Student: The target is UPF0237 protein RUM_06200: MRAVVTVIGKDNVGILHQVSGICAEYRANVIEVTQSVLQDLFAMIMLVDISAMTTDFAVLSDRMNQLGEELGLSIHTMHEDIFNSMHRI

The starting antibody Fv, with heavy (HC) and light (LC) chains each numbered sequentially, is: VH: QVQLQESGPGLVKPSETLSLTCSVSGGSISDRFLTWIRQPPGKGLEWVGYIFNEDITRYNPSLKSRITISVAPSKNHFSLELTSMTAADTAVYYCARSEPPIFATLHYWGQGTLVTVSS VL: DIVMTQSPVSLPVTPGEPASISCNSSQSLVLFFGYNLLDWYLQKPGQSPKLMIYLGSNRYFGVPDRFSGSGSGTDFTLKISRVEAEDVGVYYCMQSVQAPHTFGPGTRVDIK

Co-folded model of the target and the binder:
Amino acid sequence: MRAVVTVIGKDNVGILHQVSGICAEYRANVIEVTQSVLQDLFAMIMLVDISAMTTDFAVLSDRMNQLGEELGLSIHTMHEDIFNSMHRI
Amino acid sequence: QVQLQESGPGLVKPSETLSLTCSVSGGSISDRFLTWIRQPPGKGLEWVGYIFNEDITRYNPSLKSRITISVAPSKNHFSLELTSMTAADTAVYYCARSEPPIFATLHYWGQGTLVTVSS
Amino acid sequence: DIVMTQSPVSLPVTPGEPASISCNSSQSLVLFFGYNLLDWYLQKPGQSPKLMIYLGSNRYFGVPDRFSGSGSGTDFTLKISRVEAEDVGVYYCMQSVQAPHTFGPGTRVDIK
Repeated sequence: MRAVVTVIGKDNVGILHQVSGICAEYRANVIEVTQSVLQDLFAMIMLVDISAMTTDFAVLSDRMNQLGEELGLSIHTMHEDIFNSMHRI
Repeated sequence: QVQLQESGPGLVKPSETLSLTCSVSGGSISDRFLTWIRQPPGKGLEWVGYIFNEDITRYNPSLKSRITISVAPSKNHFSLELTSMTAADTAVYYCARSEPPIFATLHYWGQGTLVTVSS
Repeated sequence: DIVMTQSPVSLPVTPGEPASISCNSSQSLVLFFGYNLLDWYLQKPGQSPKLMIYLGSNRYFGVPDRFSGSGSGTDFTLKISRVEAEDVGVYYCMQSVQAPHTFGPGTRVDIK
């Protein structure tokens, strides 16, 4: 079971560290990270294995939202299946 | 149901500033691309700019020094100001909004408001 | 700026026949994880534009399944398997890879 974490906002030093740190706290394994830094806009998509998580998905999602509020970034967490059904390649 | 409605003057004199407001009902404006688009009569669509998360703005370079897009979060509104209007700015102005998480697709559009620049 | 082009400019169609609209970009519209940041809008006569297809191939809520989007990179196609009278209007593609976000010039679909 996997989740997708998305980040959009101003460029922010260390956001990869902070997001992956939250993942580690809940035993969620980061599988893949893609990011692009455009002038005045940072975007990142992170694929995370949540199969071994010690808490509910909602707890991870709420914690990521809280980080976004603290940093002035838009951070969202979705199940991979839901994300892919809405965003087909 | 999310609904967007533009409001503002339909007639603006040359050199004056256009001020339009988009009211959003039935949904949030947080974490969404809040966008202005315009369409001169009989012509195609032109992106004016957006505001994201109250403080990230991107403006069309052809208009950049004349554009200000802002948010009134307590009213669930966002606004466009376009200074130094000329006849070339006569157009139907649309507001639009995206859905999260990260893409700027324009999921909802207002009805549009015609703004005419005339002496 | 990313330049968007569309063909044909005008497409008269007999009801019940298929329609195909092309959209081309001056640069690749593929972004991270392989997503194509290309959307399709329909502007029916006298109405505001409405979202039809997003991210190249995703049909928006309420859009009939006779509409489909395909393509990748710089070349995209919107197809209508059997045109109906309600499908008349101008179809625009739009890229959102970079600002300024840009629309194609539009393709007018009419019943002949």

All structures and outcomes here come from computation rather than from experiment.

How does the first candidate, HC R58E/LC L55V, bind compared with the start?

Tutor: It is predicted to bind more weakly. HC Arg58 hydrogen-bonds to the backbone of target Gln39, whereas glutamate only rests against that residue. LC Leu55 lies against target His87, which the shorter valine hardly reaches. Either loss could matter, and the start remains the working design.

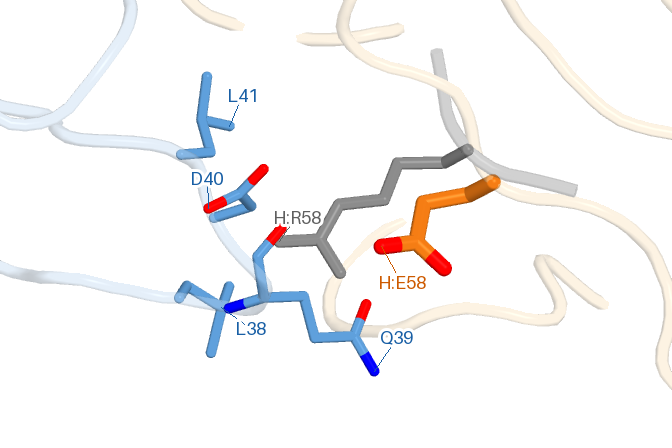
HC R58E near target Leu38, Gln39, Asp40 and Leu41, with the old side chain gray, the new one orange and the target blue. The close-ups each come from a single predicted structure, whose polar contacts are dashed; a bond that most other predictions lack is treated as absent in the text.

Student: What does LC L55V do alone?

Tutor: It impairs predicted binding. Valine gives up target His87 and only brushes Met86, while LC Tyr35 loses its hydrogen bond to the target's His87 backbone. Leucine's extra reach seems useful, so it stays.

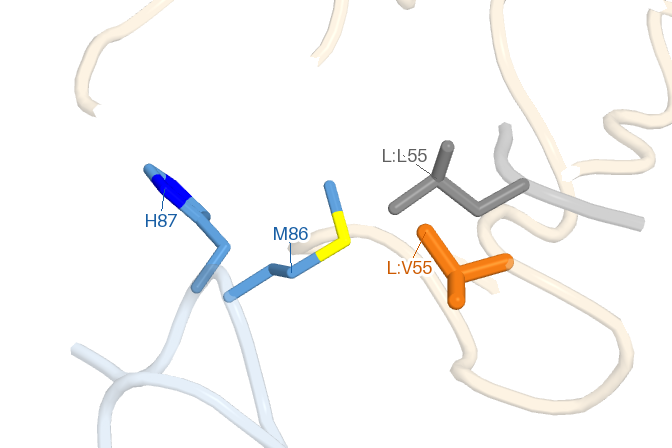
LC L55V beside target Met86 and His87.

Student: Which binds more tightly, LC L31M or the working design?

Tutor: LC L31M, by prediction, so it becomes the working design. The leucine has no steady target contact, and methionine just grazes target Ser36. Elsewhere, HC Asp31 meets target Ser74, and HC Arg58 bonds to the backbone of target Leu38, so the benefit may be indirect.

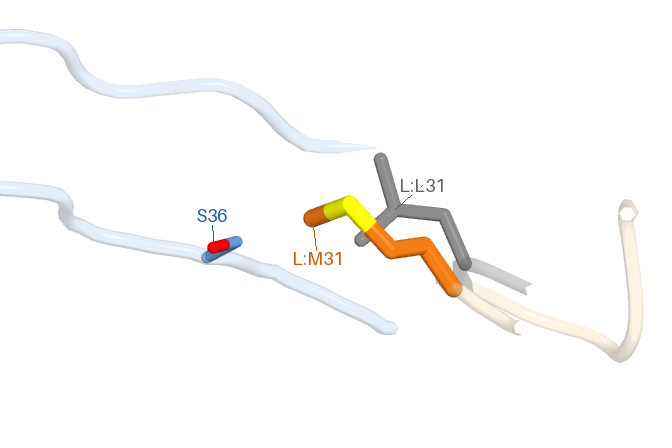
LC L31M beside target Ser36.

Student: Is LC F33I expected to raise or lower affinity?

Tutor: It is expected to lower it sharply. LC Phe33, in CDR-L1, spreads across target Glu32, Val33, Thr34, Ile45 and Leu47. Isoleucine misses Val33 and Leu47, and contacts with target His76 and His87 thin out elsewhere. A broad ring probably covers these strands better than a branched chain does.

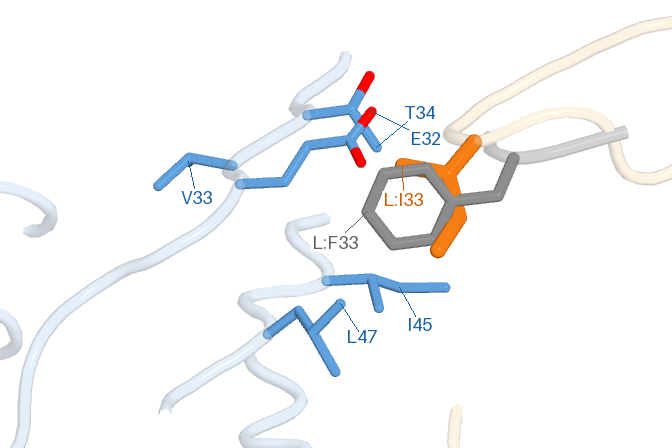
LC F33I with target Glu32, Val33, Thr34, Ile45 and Leu47.

Student: What is your verdict on HC F52T: help, hindrance or neither?

Tutor: A major predicted hindrance. HC Phe52, in CDR-H2, sits against target Ile8 and Ser74. With threonine, no reliable bound arrangement emerges, so there are no new contacts to compare. A small polar side chain may cover the nonpolar Ile8 poorly.

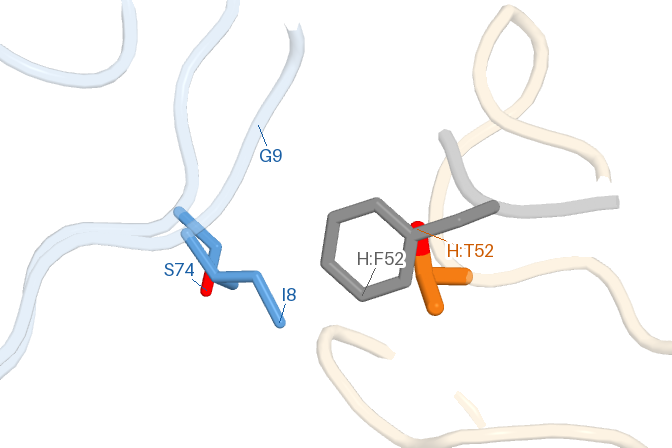
HC F52T with target Ile8, Gly9 and Ser74.

Student: How does HC P101S/LC L55S compare with the working design?

Tutor: It is modelled as binding far more weakly. HC Pro101, in CDR-H3, nestles among target Thr6, His76, Phe83 and His87, and LC Leu55 also meets that last histidine. The double-serine candidate cannot be placed with confidence. Lost nonpolar surface or a looser loop could explain this, but the blame cannot be divided.

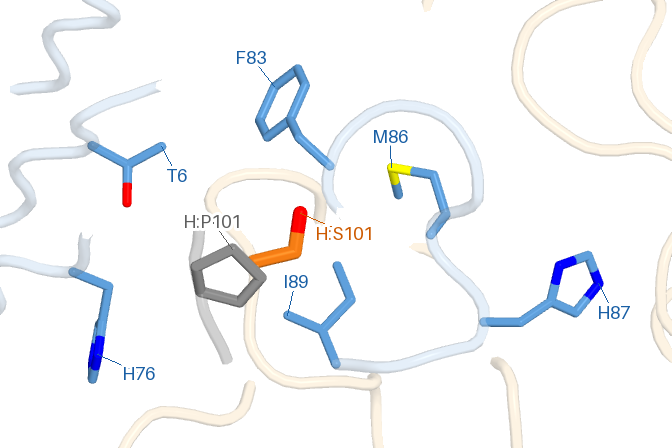
HC P101S with target Thr6, His76, Phe83 and His87.

Student: What does HC F52I/R58Q do to binding?

Tutor: It enhances predicted binding, and both mutations are carried forward. HC Ile52 keeps the nonpolar contact with target Ile8. HC Gln58 gives up arginine's salt bridge to target Asp40, but keeps the bond to the Leu38 backbone and adds one to Gln39. Nearby, HC Asn53 gains hydrogen bonds to target Ser74 and the Ile8 backbone. Neither mutation can take the credit alone.

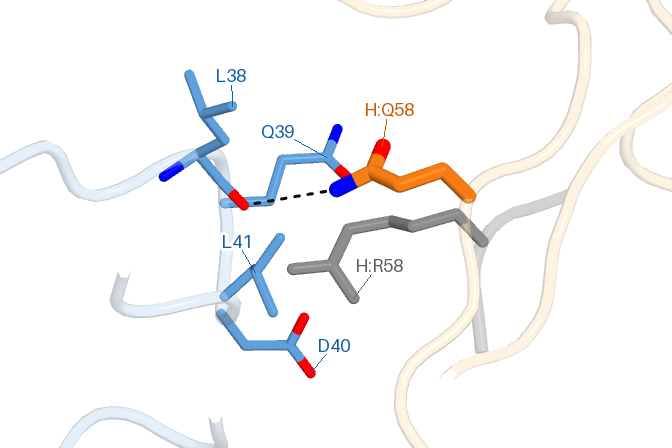
HC R58Q with target Leu38, Gln39, Asp40 and Leu41.

Student: Which holds the target more tightly, HC F103L/LC R59M or the working design?

Tutor: The working design, by a wide predicted margin. HC Phe103 leans on target His87, while LC Arg59 only skims target Arg88. The candidate yields no trustworthy complex. Losing an aromatic partner for the histidine is a plausible cause, though the light-chain change may also contribute.

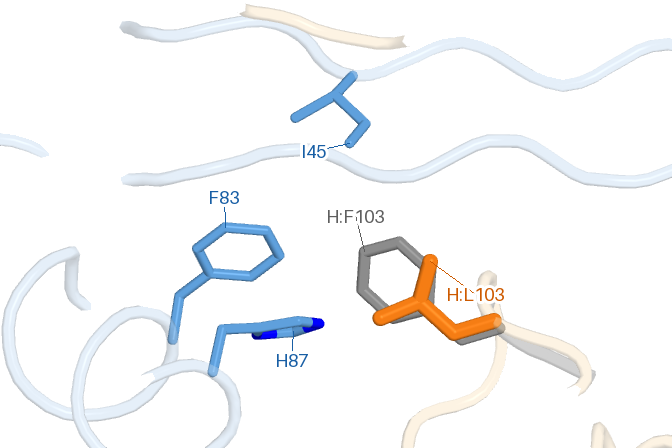
HC F103L with target Ile45, Phe83 and His87.

Student: Should HC N53G enhance or reduce affinity?

Tutor: It is expected to reduce it. Glycine has no side chain to replace asparagine's hydrogen bonds to target Ser74 and the Ile8 backbone, and it makes no steady contact. It may also loosen CDR-H2. Contacts gained elsewhere, such as HC Gln58 against target Leu41, apparently do not compensate.

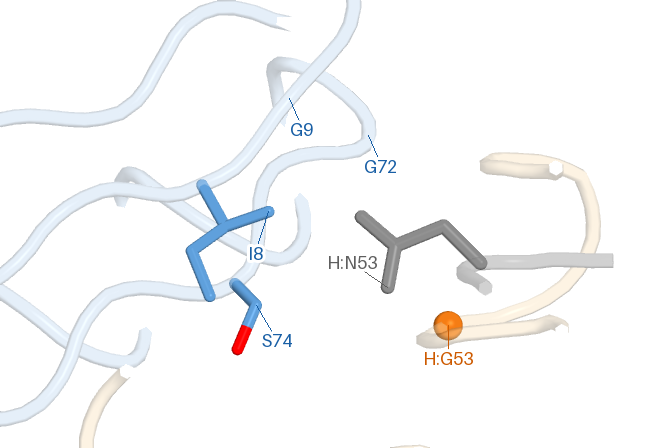
HC N53G with target Ile8, Gly9, Gly72 and Ser74.

Student: Is LC Y35E/Y54Q a help, a hindrance or neither?

Tutor: A hindrance, as computed. LC Tyr35 lies against target Phe83, His87 and Ile89, a largely nonpolar patch that glutamate fails to engage. In the framework, LC Tyr54 bonds to the backbone of target Met86, whereas glutamine only brushes Met86 and His87. Both changes remove contacts near the target's C-terminus, and either could be responsible.

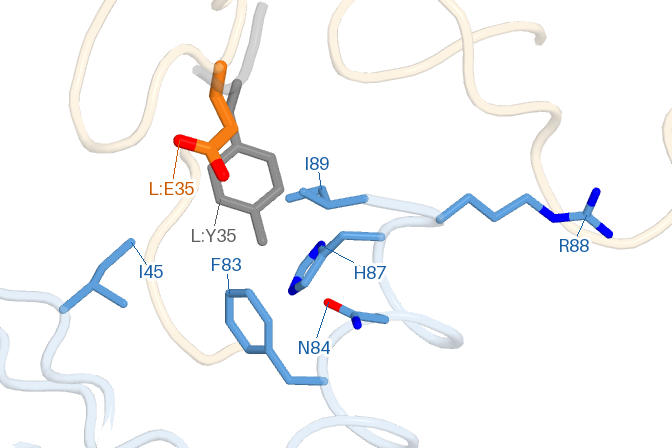
LC Y35E with target Phe83, His87 and Ile89.

Student: How does LC Y35W bind relative to the working design?

Tutor: Far more weakly, the prediction says. Yet tryptophan keeps tyrosine's contacts with target Phe83, His87 and Ile89, and adds Ile45 and a hydrogen bond to the His87 backbone. The contacts do not explain this result.

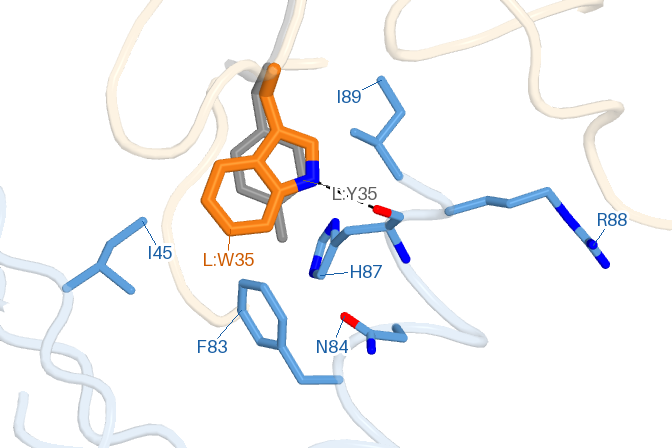
LC Y35W with target Ile45, Phe83, His87 and Ile89.

Student: What is the effect of HC I52Q?

Tutor: It severely impairs predicted binding. Isoleucine rests on target Ile8, while the glutamine candidate has no dependable placement. Threonine and glutamine both fare badly where phenylalanine and isoleucine serve, which suggests that this position needs a hydrophobic side chain.

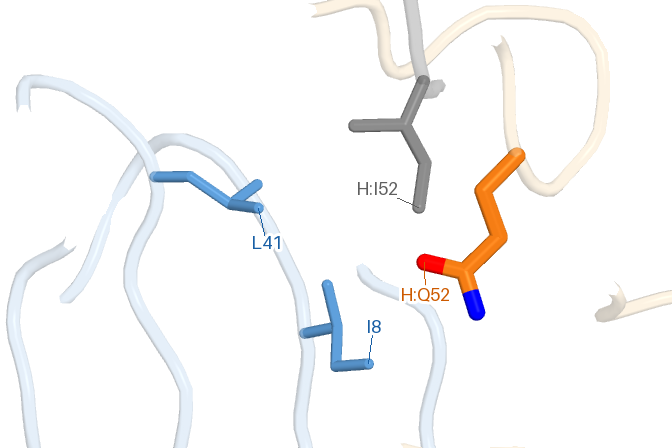
HC I52Q with target Ile8 and Leu41.

Student: Between HC Y50W and the working design, which binds more tightly?

Tutor: HC Y50W is predicted to, and it becomes the working design. Tyrosine scarcely reaches target Leu41, whereas the larger tryptophan settles against it, probably covering this nonpolar side chain better. HC Ile56 also gains target Leu73 and HC Phe103 gains target Phe83, although HC Asn53 loses its bond to the target's Ile8 backbone.

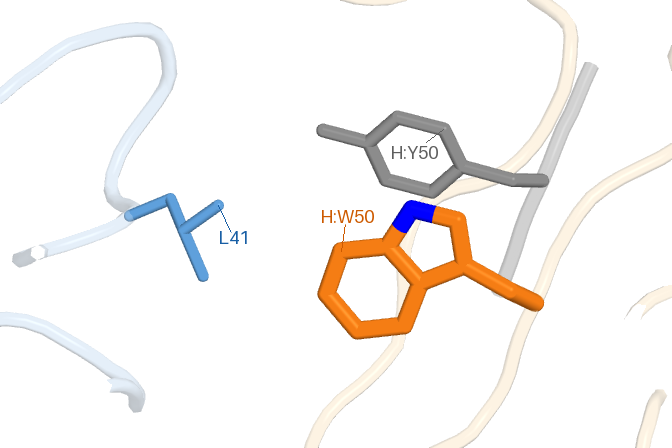
HC Y50W beside target Leu41.

Student: Would you expect LC A99S to increase or decrease affinity?

Tutor: Neither: predicted affinity is about the same, so alanine stays. Both residues bond to target Gln39 through their own backbone in CDR-L3, which may be why the added hydroxyl matters little.

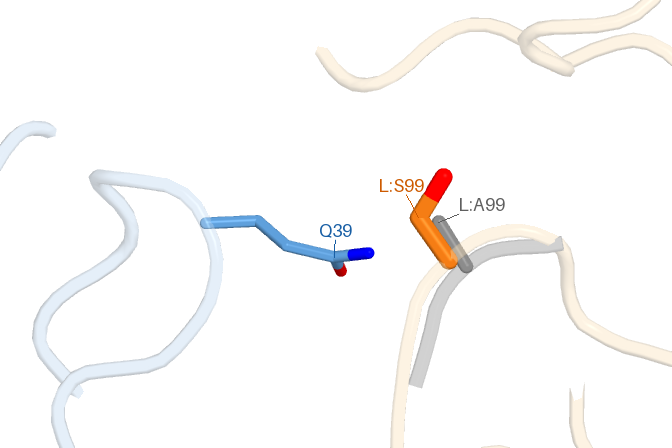
LC A99S beside target Gln39.

Student: And your verdict on HC P101K?

Tutor: A large hindrance to predicted binding. Proline fits among target Thr6, His76, Met78 and Phe83, while lysine leaves the complex without a convincing arrangement. A long, charged chain probably suits this site poorly and, like serine earlier, removes proline's restraint on the loop.

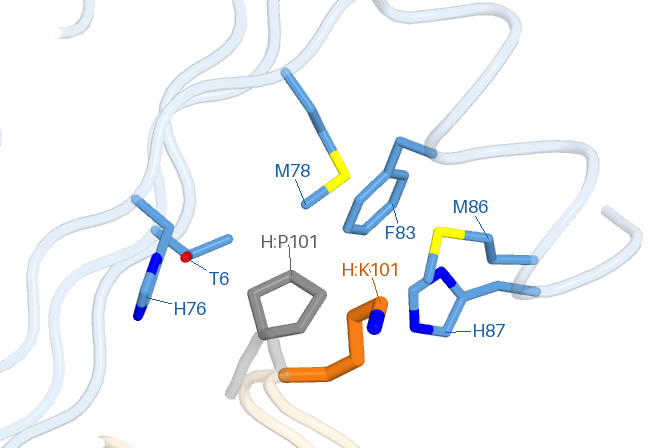
HC P101K with target Thr6, His76, Met78 and Phe83.

Student: Which design is best overall?

Tutor: The one carrying HC Y50W/F52I/R58Q and LC L31M. It is predicted to bind far better than the start, and its interface is modelled with confidence.

Its sequence is: VH: QVQLQESGPGLVKPSETLSLTCSVSGGSISDRFLTWIRQPPGKGLEWVGWIINEDITQYNPSLKSRITISVAPSKNHFSLELTSMTAADTAVYYCARSEPPIFATLHYWGQGTLVTVSS VL: DIVMTQSPVSLPVTPGEPASISCNSSQSLVMFFGYNLLDWYLQKPGQSPKLMIYLGSNRYFGVPDRFSGSGSGTDFTLKISRVEAEDVGVYYCMQSVQAPHTFGPGTRVDIK

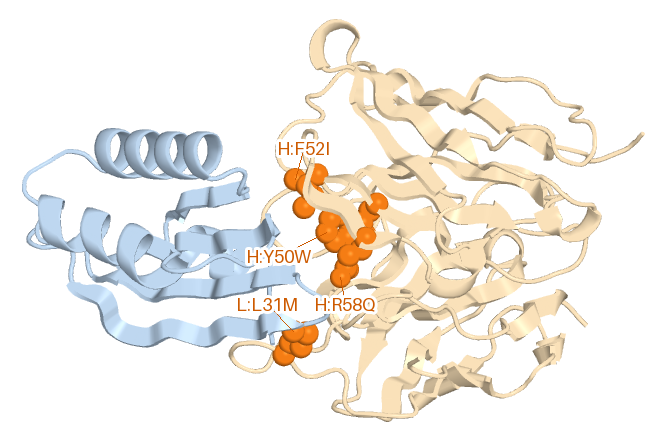
The final complex, with the target pale blue, the binder pale orange and the side chains that differ from the start as orange spheres.

Student: What does this target want from a binder?

Tutor: The predictions favor hydrophobic cover for its strands: HC Trp50 on target Leu41, isoleucine or phenylalanine at HC 52 on target Ile8, and the ring of LC Phe33 across target Val33 and Ile45. Around target Phe83 and His87, they favor compact HC Pro101, LC Tyr35, LC Leu55 and, less certainly, aromatic HC Phe103.

Polar side chains appear useful where they can hydrogen-bond, as with HC Asn53, and perhaps HC Gln58 and LC Tyr54, which change only in paired mutations. The predictions argue against polar residues at HC 52, glycine at HC 53, replacing HC Pro101, shrinking LC Phe33 or Leu55, and enlarging LC Tyr35 to tryptophan, even though that adds contacts.